Biochemist: The target is the ribosome assembly RNA-binding protein YhbY from Erysipelothrix sp.

Target sequence: MILNNQQKKFLKSLGHELRAVVMVGKDGVNPALILNLKQALNAHELVKVSMLNTSPITVNEAAIELASETKSEVVSKVGRVIVLYKQSEKKLIQLPK

Starting minibinder: SSEEDEAEISSLMDRLQNLKVEAEERNVDVDRAESYIERAEALVEKYIYHPEEGESSKELISILKFIEKKLKSILQ

Co-folded model of the target and the binder:
Amino acid sequence: MILNNQQKKFLKSLGHELRAVVMVGKDGVNPALILNLKQALNAHELVKVSMLNTSPITVNEAAIELASETKSEVVSKVGRVIVLYKQSEKKLIQLPK
Amino acid sequence: SSEEDEAEISSLMDRLQNLKVEAEERNVDVDRAESYIERAEALVEKYIYHPEEGESSKELISILKFIEKKLKSILQ
């Protein structure tokens, strides 16, 4: 799914209020984490991921891997926090045009 | 220099396309490979057309190398 700039700005603003529900730690990005992230994206569409200091990969690498493995979009990448978006069949979040 | 980095980006993208073709030919995790390739293409497009908004050339090279490593791992 391709997001325009207005949609990204809208999702960034929503994501600012989220708490991280997925953590990337010493085991990095792994299949269990990807499964958990897919489930969170399906349930909420917009998910905040936090990189712990023990992570063996950079925030840039994690953003690429997480988005690619879940077919989601990186909406925000600030410091050690990544916000991902994937529209579900429920369309819980209404994107501006 | 910027020209050297852009040549390296072009070389990396050629290698990524070859890995995508290999995944398709072997029918190995094609959906995953396509997802990584689509993201690589979007990052390069942003670098070319919106350089003020995207990653630096050095950062882009690092990301493309990471994607190459992931695709090679998928095909292993």

Structural biologist: Every structure and outcome here is computed rather than measured, with binding changes reflecting how a predictive model rates each variant's interface.

Biochemist: What does R39->K/F66->L do to the binder?

Structural biologist: R39, in helix 2, rests against target I64 and A67 and hydrogen-bonds to the backbone of target S72. F66, in helix 3, lies over target E61 and E65. The variant is predicted to bind far worse, with no reliable docking arrangement. Both side chains shrink, so either could leave a gap. The starting sequence remains the working design.

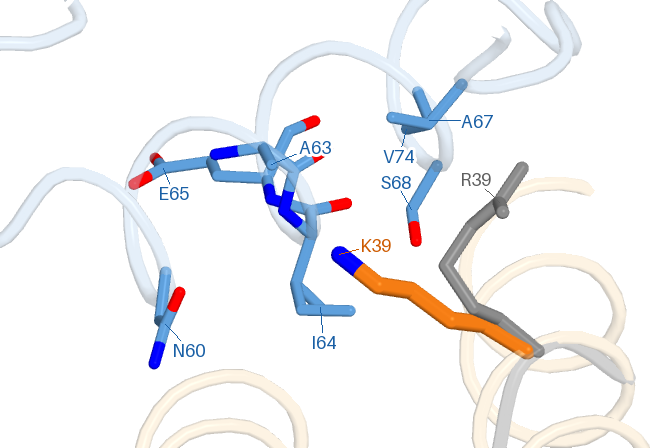
R39->K overlaid on the earlier pose near target I64, A67 and S68, with the old side chain gray, the new one orange and target residues blue. Dashes in these pictures mark polar contacts in a single prediction; the discussion ignores those that don't recur across predictions.

Biochemist: How about R32->Q/I67->S?

Structural biologist: Binder R32 forms a salt bridge with target E69, and binder I67 touches target I64. These mutations are predicted to impair binding severely, leaving the placement uncertain. Glutamine lacks the charge and serine offers little nonpolar surface, so either loss could matter.

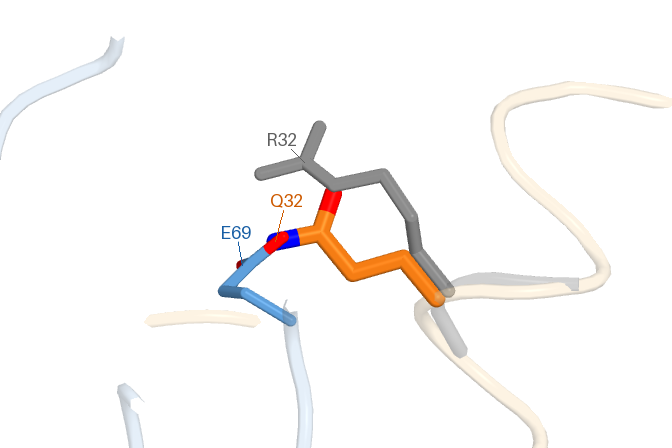
R32->Q overlaid on the earlier pose, with target E69.

Biochemist: And Y36->A/I67->E?

Structural biologist: Y36, in binder helix 2, spreads across target I64, E65, S68 and E69, hydrogen-bonding to E69. Binder I67 also meets target I64. This scores far below the working design, and no dependable complex emerges. Alanine removes a broad ring while glutamate puts charge beside a hydrophobic residue, both plausible costs.

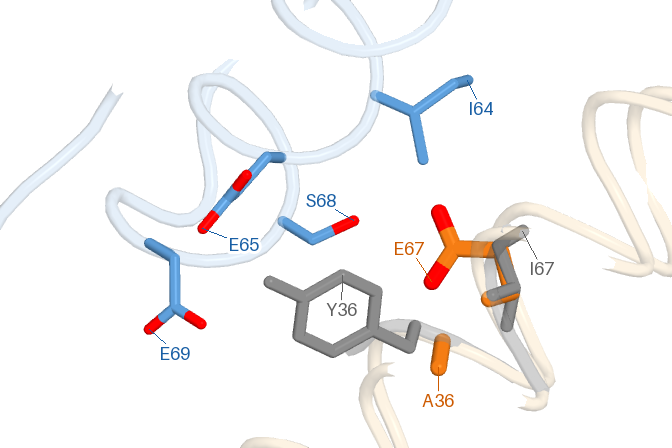
Y36->A/I67->E overlaid on the earlier pose, with target I64, E65, S68 and E69.

Biochemist: What happens with S35->L/Y36->R?

Structural biologist: Binder S35 sits against target S68 and hydrogen-bonds to its backbone, next to the patch that binder Y36 covers. The pair is expected to hurt badly, and the docking becomes unreliable. Leucine may crowd that close approach, and flexible arginine may be a poor substitute for a flat ring.

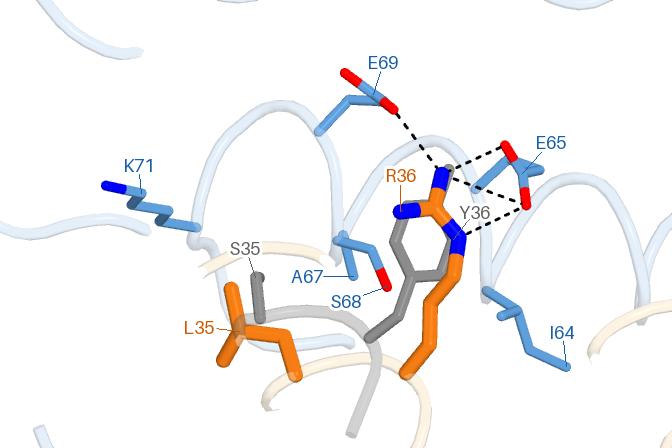
S35->L/Y36->R with target I64, E65, S68 and E69.

Biochemist: Take R32->L/F66->M.

Structural biologist: The binder's R32 pairs with target E69, and its F66 covers target E61 and E65. Binding is predicted to diminish sharply, without a trustworthy placement. Leucine cannot form the salt bridge, and methionine, though hydrophobic, lacks the aromatic face. Their effects can't be separated.

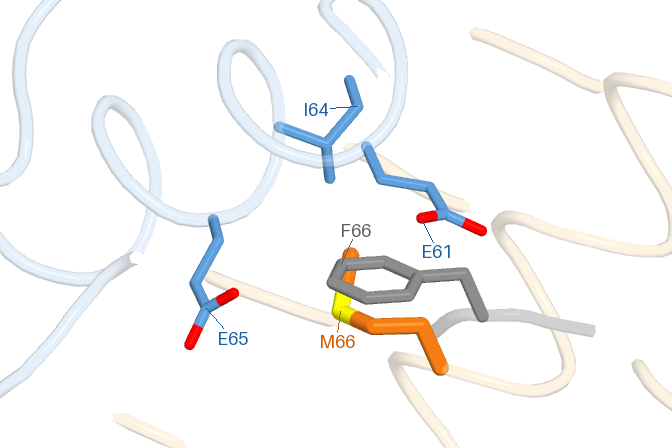
F66->M with target E61, I64 and E65.

Biochemist: What about R39->K/G54->A?

Structural biologist: Binder R39 contacts target I64, A67 and the S72 backbone, while G54, in a binder loop, has no lasting contact. This variant is predicted to bind far better and becomes the working design. K39 keeps the backbone hydrogen bond, lies against target A67 and S68, and adds a salt bridge to target E73. Binder I63 also gains contact with target N60.

The new charge pair may contribute, and A54, still off the interface, may stiffen the loop, but neither is isolated. Since lysine is accommodated here, F66->L looks the likelier liability in the earlier pairing.

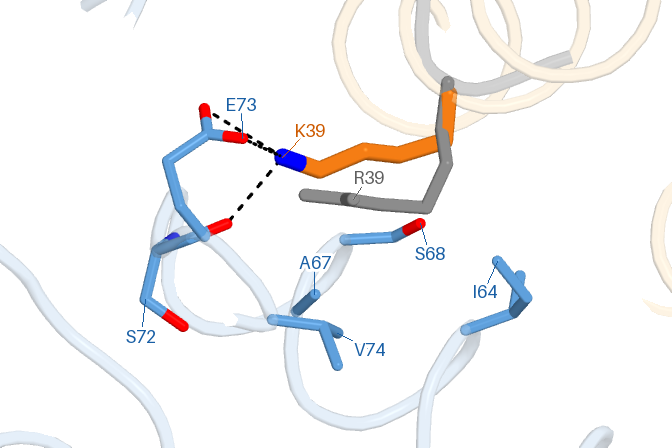
R39->K with target A67, S68, S72 and E73.

Biochemist: Building on that, what about E4->A/L71->I?

Structural biologist: Neither binder E4 in helix 1 nor binder L71 in helix 3 consistently touches the target. The mutations are predicted to improve binding, and both join the working design. Their replacements also stay off the interface, so contacts don't explain the gain.

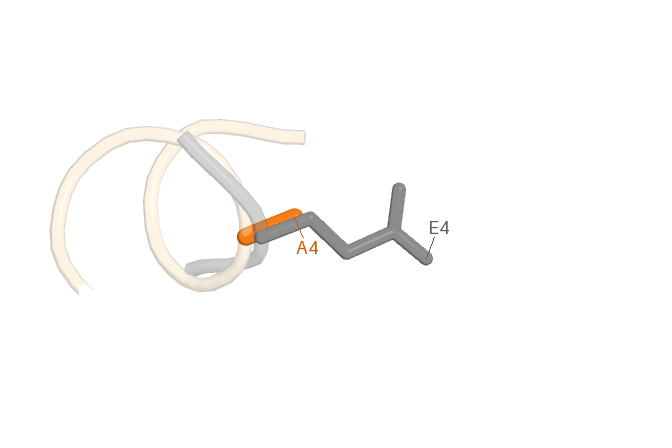
E4->A, with no target residue close enough to draw.

Biochemist: And S2->N/Q17->R?

Structural biologist: S2 is in the binder's opening loop and Q17 in helix 1, neither regularly engaging the target. This scores above the working design, so both are carried forward. N2 and R17 make no persistent target contacts either, and any benefit is presumably indirect.

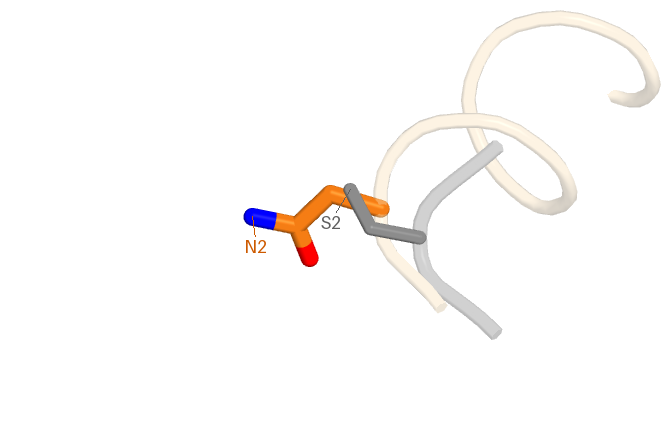
S2->N, with no target residue near enough to show.

Biochemist: How does E55->S/F66->N fare?

Structural biologist: E55, in a binder loop, forms a salt bridge with target K77, and binder F66 lies along the target helix at E61 and E65. The variant is predicted to bind much worse, with no convincing docked structure. Losing the charge pair, swapping the ring for a small polar amide, or both could be responsible.

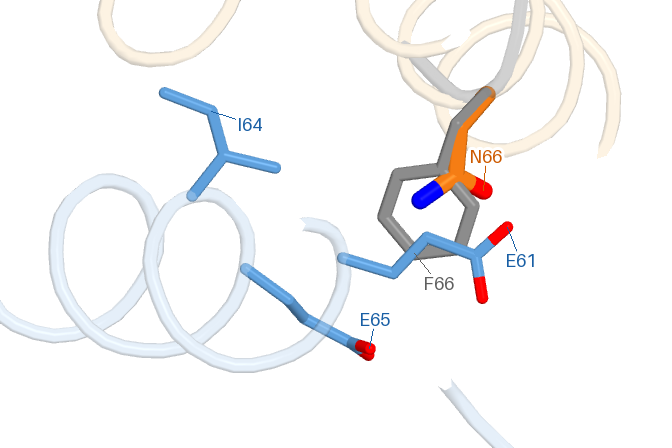
F66->N overlaid on the earlier pose, with target E61, I64 and E65.

Biochemist: What about E45->D/E59->D?

Structural biologist: Binder E45, in helix 2, has no regular partner on the target, while binder E59, in helix 3, hydrogen-bonds to target N60. Predicted binding is essentially unchanged, so the working design stays. D45 remains off the interface, and the shorter D59 only grazes target N60. Binder I63 loses contact with target E61, and binder K46 comes near the like-charged target K8. The hydrogen bond from position 59 appears dispensable.

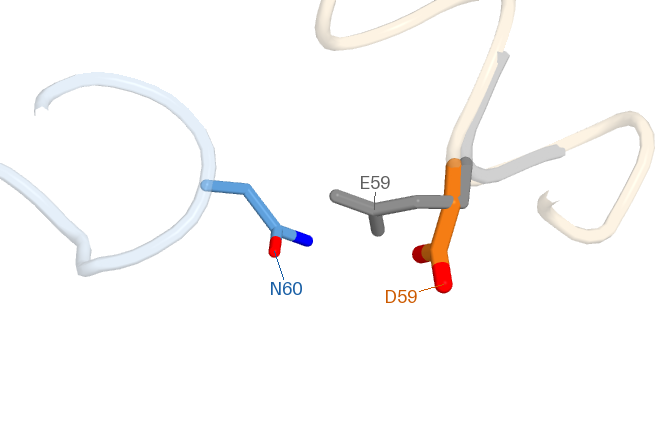
E59->D with target N60.

Biochemist: Consider I67->T/I74->L.

Structural biologist: Both lie in binder helix 3, where I67 touches target I64 and I74 has no stable target contact. The pair is expected to help and enters the working design. T67 still meets target I64, L74 stays off the interface, and binder I63 loses contact with target E61. Threonine keeps isoleucine's branched shape and a methyl group, which serine and glutamate lack. That may explain why it fits, though not why the variant gains.

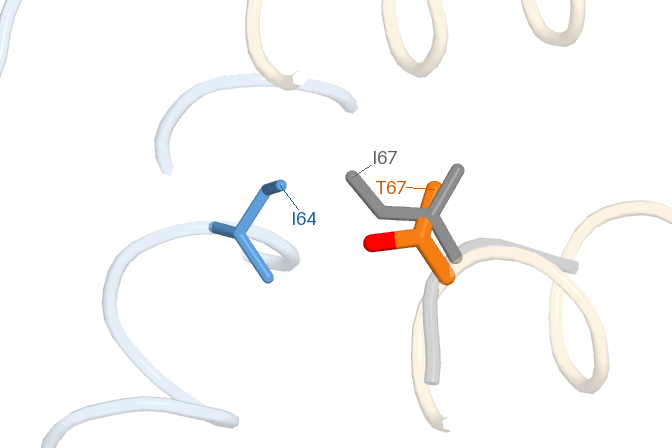
I67->T with target I64.

Biochemist: What does K39->R/T67->W do?

Structural biologist: Binder K39 now lies against target I64, A67 and S68, bonding to the target's S72 backbone and E73. Binder T67 adjoins target I64. The mutations are predicted to diminish binding greatly, and the complex is poorly defined. Arginine was compatible with docking at the start, so I suspect tryptophan is too bulky, although giving up lysine could also cost something.

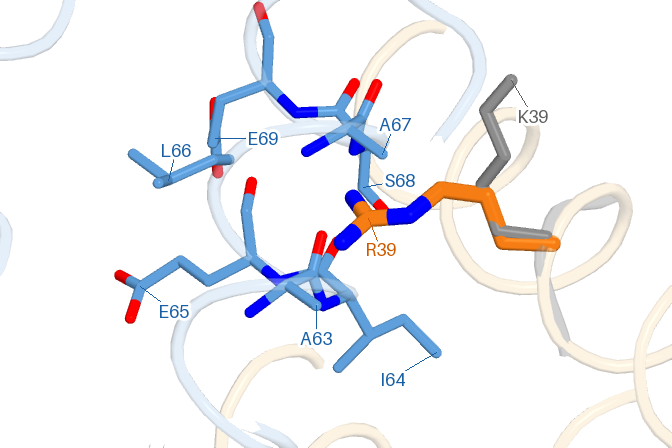
K39->R overlaid on the earlier pose, with target I64, A67 and S68.

Biochemist: And I63->H/F66->Y?

Structural biologist: In binder helix 3, I63 touches target N60 and I64, while F66 covers target E61, I64 and E65. This scores well below the working design, with no credible placement. Both mutations add polar groups around target I64, which may prefer nonpolar neighbours. Tyrosine keeps the ring, but its pairing with histidine leaves open whether it is tolerated.

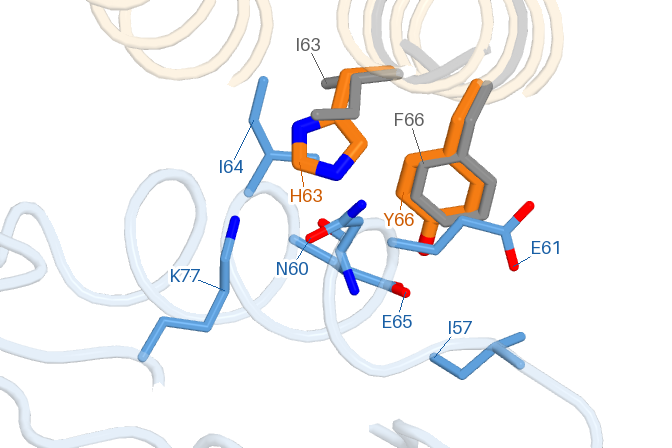
I63->H/F66->Y overlaid on the earlier pose, with target N60, E61, I64 and E65.

Biochemist: How about S35->A/L43->F?

Structural biologist: Binder S35 hydrogen-bonds to the backbone of target S68, and L43, further along binder helix 2, just brushes target I64. The variant scores about level with the working design and isn't kept. A35 stays against target S68 without the hydrogen bond, while F43 makes fuller contact with target I64. Binder E53 gains a salt bridge to target K12, binder E55 nestles against target K77, and binder E59 hydrogen-bonds to target N60. Either the serine's bond matters little or these gains offset its loss.

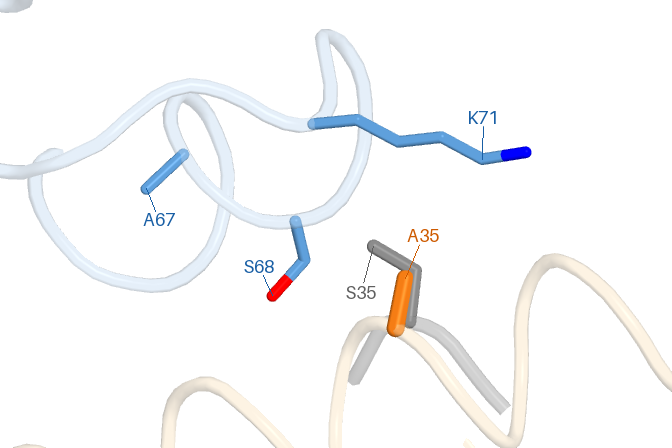
S35->A with target A67, S68 and K71.

Biochemist: What happens with S35->P/T67->S?

Structural biologist: The binder's S35 touches and hydrogen-bonds to target S68, and its T67 meets target I64. These mutations are predicted to impair binding heavily. P35 contacts target S68 and K71 but lacks the hydrogen bond, and S67 hardly reaches target I64. Proline may distort helix 2, while serine gives up the methyl group that probably sustains the contact at 67.

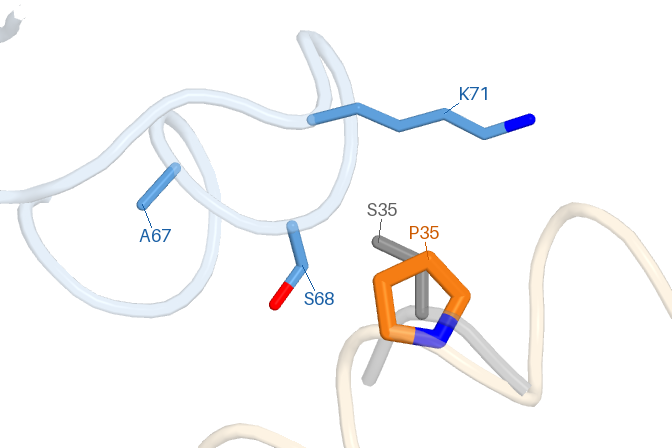
S35->P with target A67, S68 and K71.

Biochemist: Take K39->D/E55->V.

Structural biologist: Both binder residues form salt bridges, K39 with target E73 and E55 with target K77. The variant is expected to hurt severely, and its docking is unresolved. Aspartate would put negative charge near target E73 and lacks lysine's reach toward the target backbone, while valine cannot pair with a lysine. Either could account for the drop.

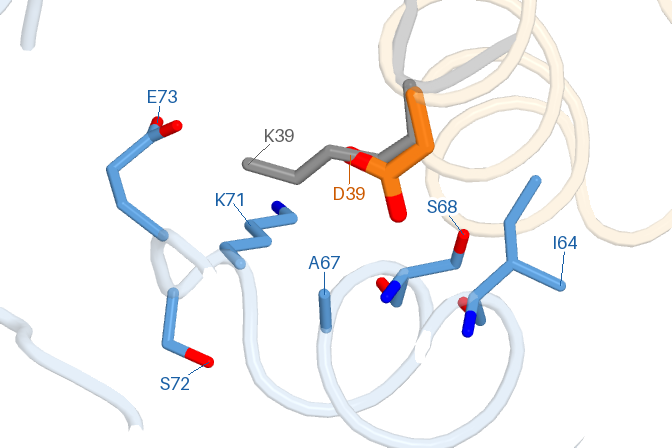
K39->D overlaid on the earlier pose, with target A67, S68, S72 and E73.

Biochemist: What about S35->L/Y36->K?

Structural biologist: Binder S35 adjoins target S68, and binder Y36 now covers target E65, S68 and E69, still hydrogen-bonding to E69. This is predicted to bind far worse, with no settled placement. As with arginine, a positive charge near those glutamates doesn't rescue the variant. Both pairings include L35, though, so crowding there could be as important as the missing ring.

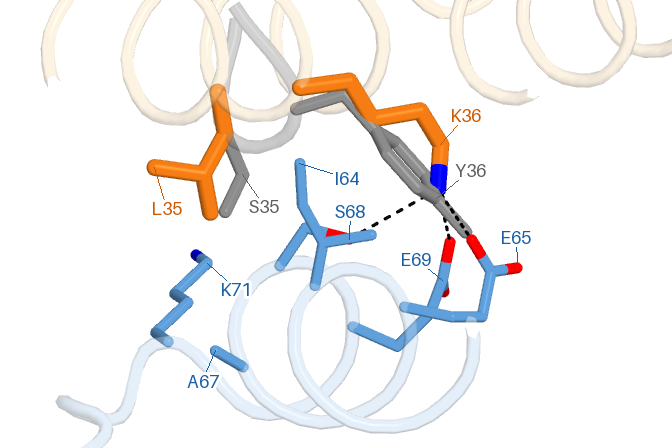
S35->L/Y36->K with target E65, S68, E69 and K71.

Biochemist: And R32->K/Y36->L?

Structural biologist: These binder residues both engage target E69, R32 through a salt bridge and Y36 through a hydrogen bond. The pair scores far below the working design and yields no reliable complex. Lysine preserves the charge, so losing tyrosine's ring and hydroxyl seems the likelier cause, though arginine's longer reach may matter too.

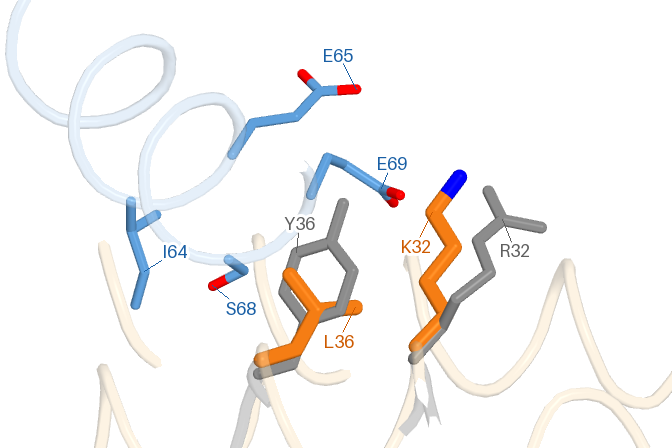
R32->K/Y36->L overlaid on the earlier pose, with target I64, E65, S68 and E69.

Biochemist: How does E55->Q/K70->T fare?

Structural biologist: Binder E55 pairs with target K77, while K70, in binder helix 3, lies against target E65 and forms a salt bridge with it. Binding is predicted to diminish drastically, leaving the placement in doubt. Glutamine keeps glutamate's shape without its charge, and threonine is short and neutral. Lost charge pairing is a plausible cause, at either position or both.

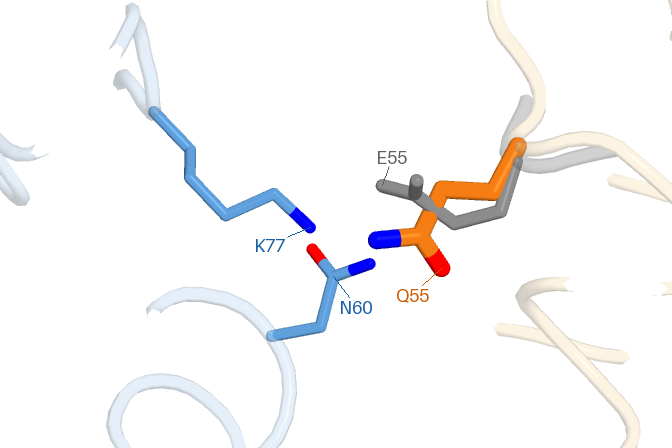
E55->Q overlaid on the earlier pose, with target N60 and K77.

Biochemist: Which design comes out best overall?

Structural biologist: The one carrying S2->N/E4->A/Q17->R/R39->K/G54->A/I67->T/L71->I/I74->L. It is predicted to bind far better than the start, with a confidently modelled interface.

Final sequence: SNEADEAEISSLMDRLRNLKVEAEERNVDVDRAESYIEKAEALVEKYIYHPEEAESSKELISILKFTEKKIKSLLQ

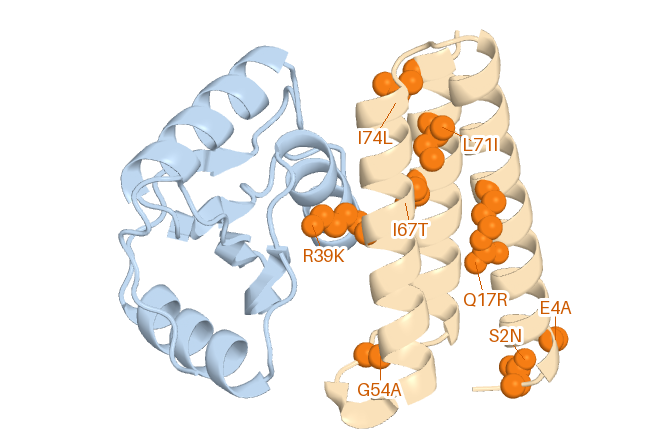
The whole final complex, with the target pale blue, the binder pale orange and side chains that differ from the start as orange spheres.

Biochemist: So what does this target want from a binder?

Structural biologist: The predictions favor close coverage of the target helix from N60 to E69. On the binder, that means aromatic Y36 over target E65, S68 and E69, with F66, nonpolar I63 and a compact branched residue at 67 surrounding target I64. Position 35 seems to need something small, serine or possibly alanine, against target S68.

Around that patch, they favor complementary charges: binder D31 with target K71, R32 with target E69, K39 with target E73, E55 with target K77, and K70 with target E65. K39 also has the reach to hydrogen-bond to the target's S72 backbone. Of these pairs, the one involving D31 is untested.

The predictions disfavor variants that replace Y36 or F66, neutralize or reverse those charges, put leucine or proline at 35, histidine at 63, or serine, glutamate or tryptophan at 67. Because every variant carries paired mutations, these individual preferences are inferences, and some predicted gains arise away from the interface, where contacts offer no explanation.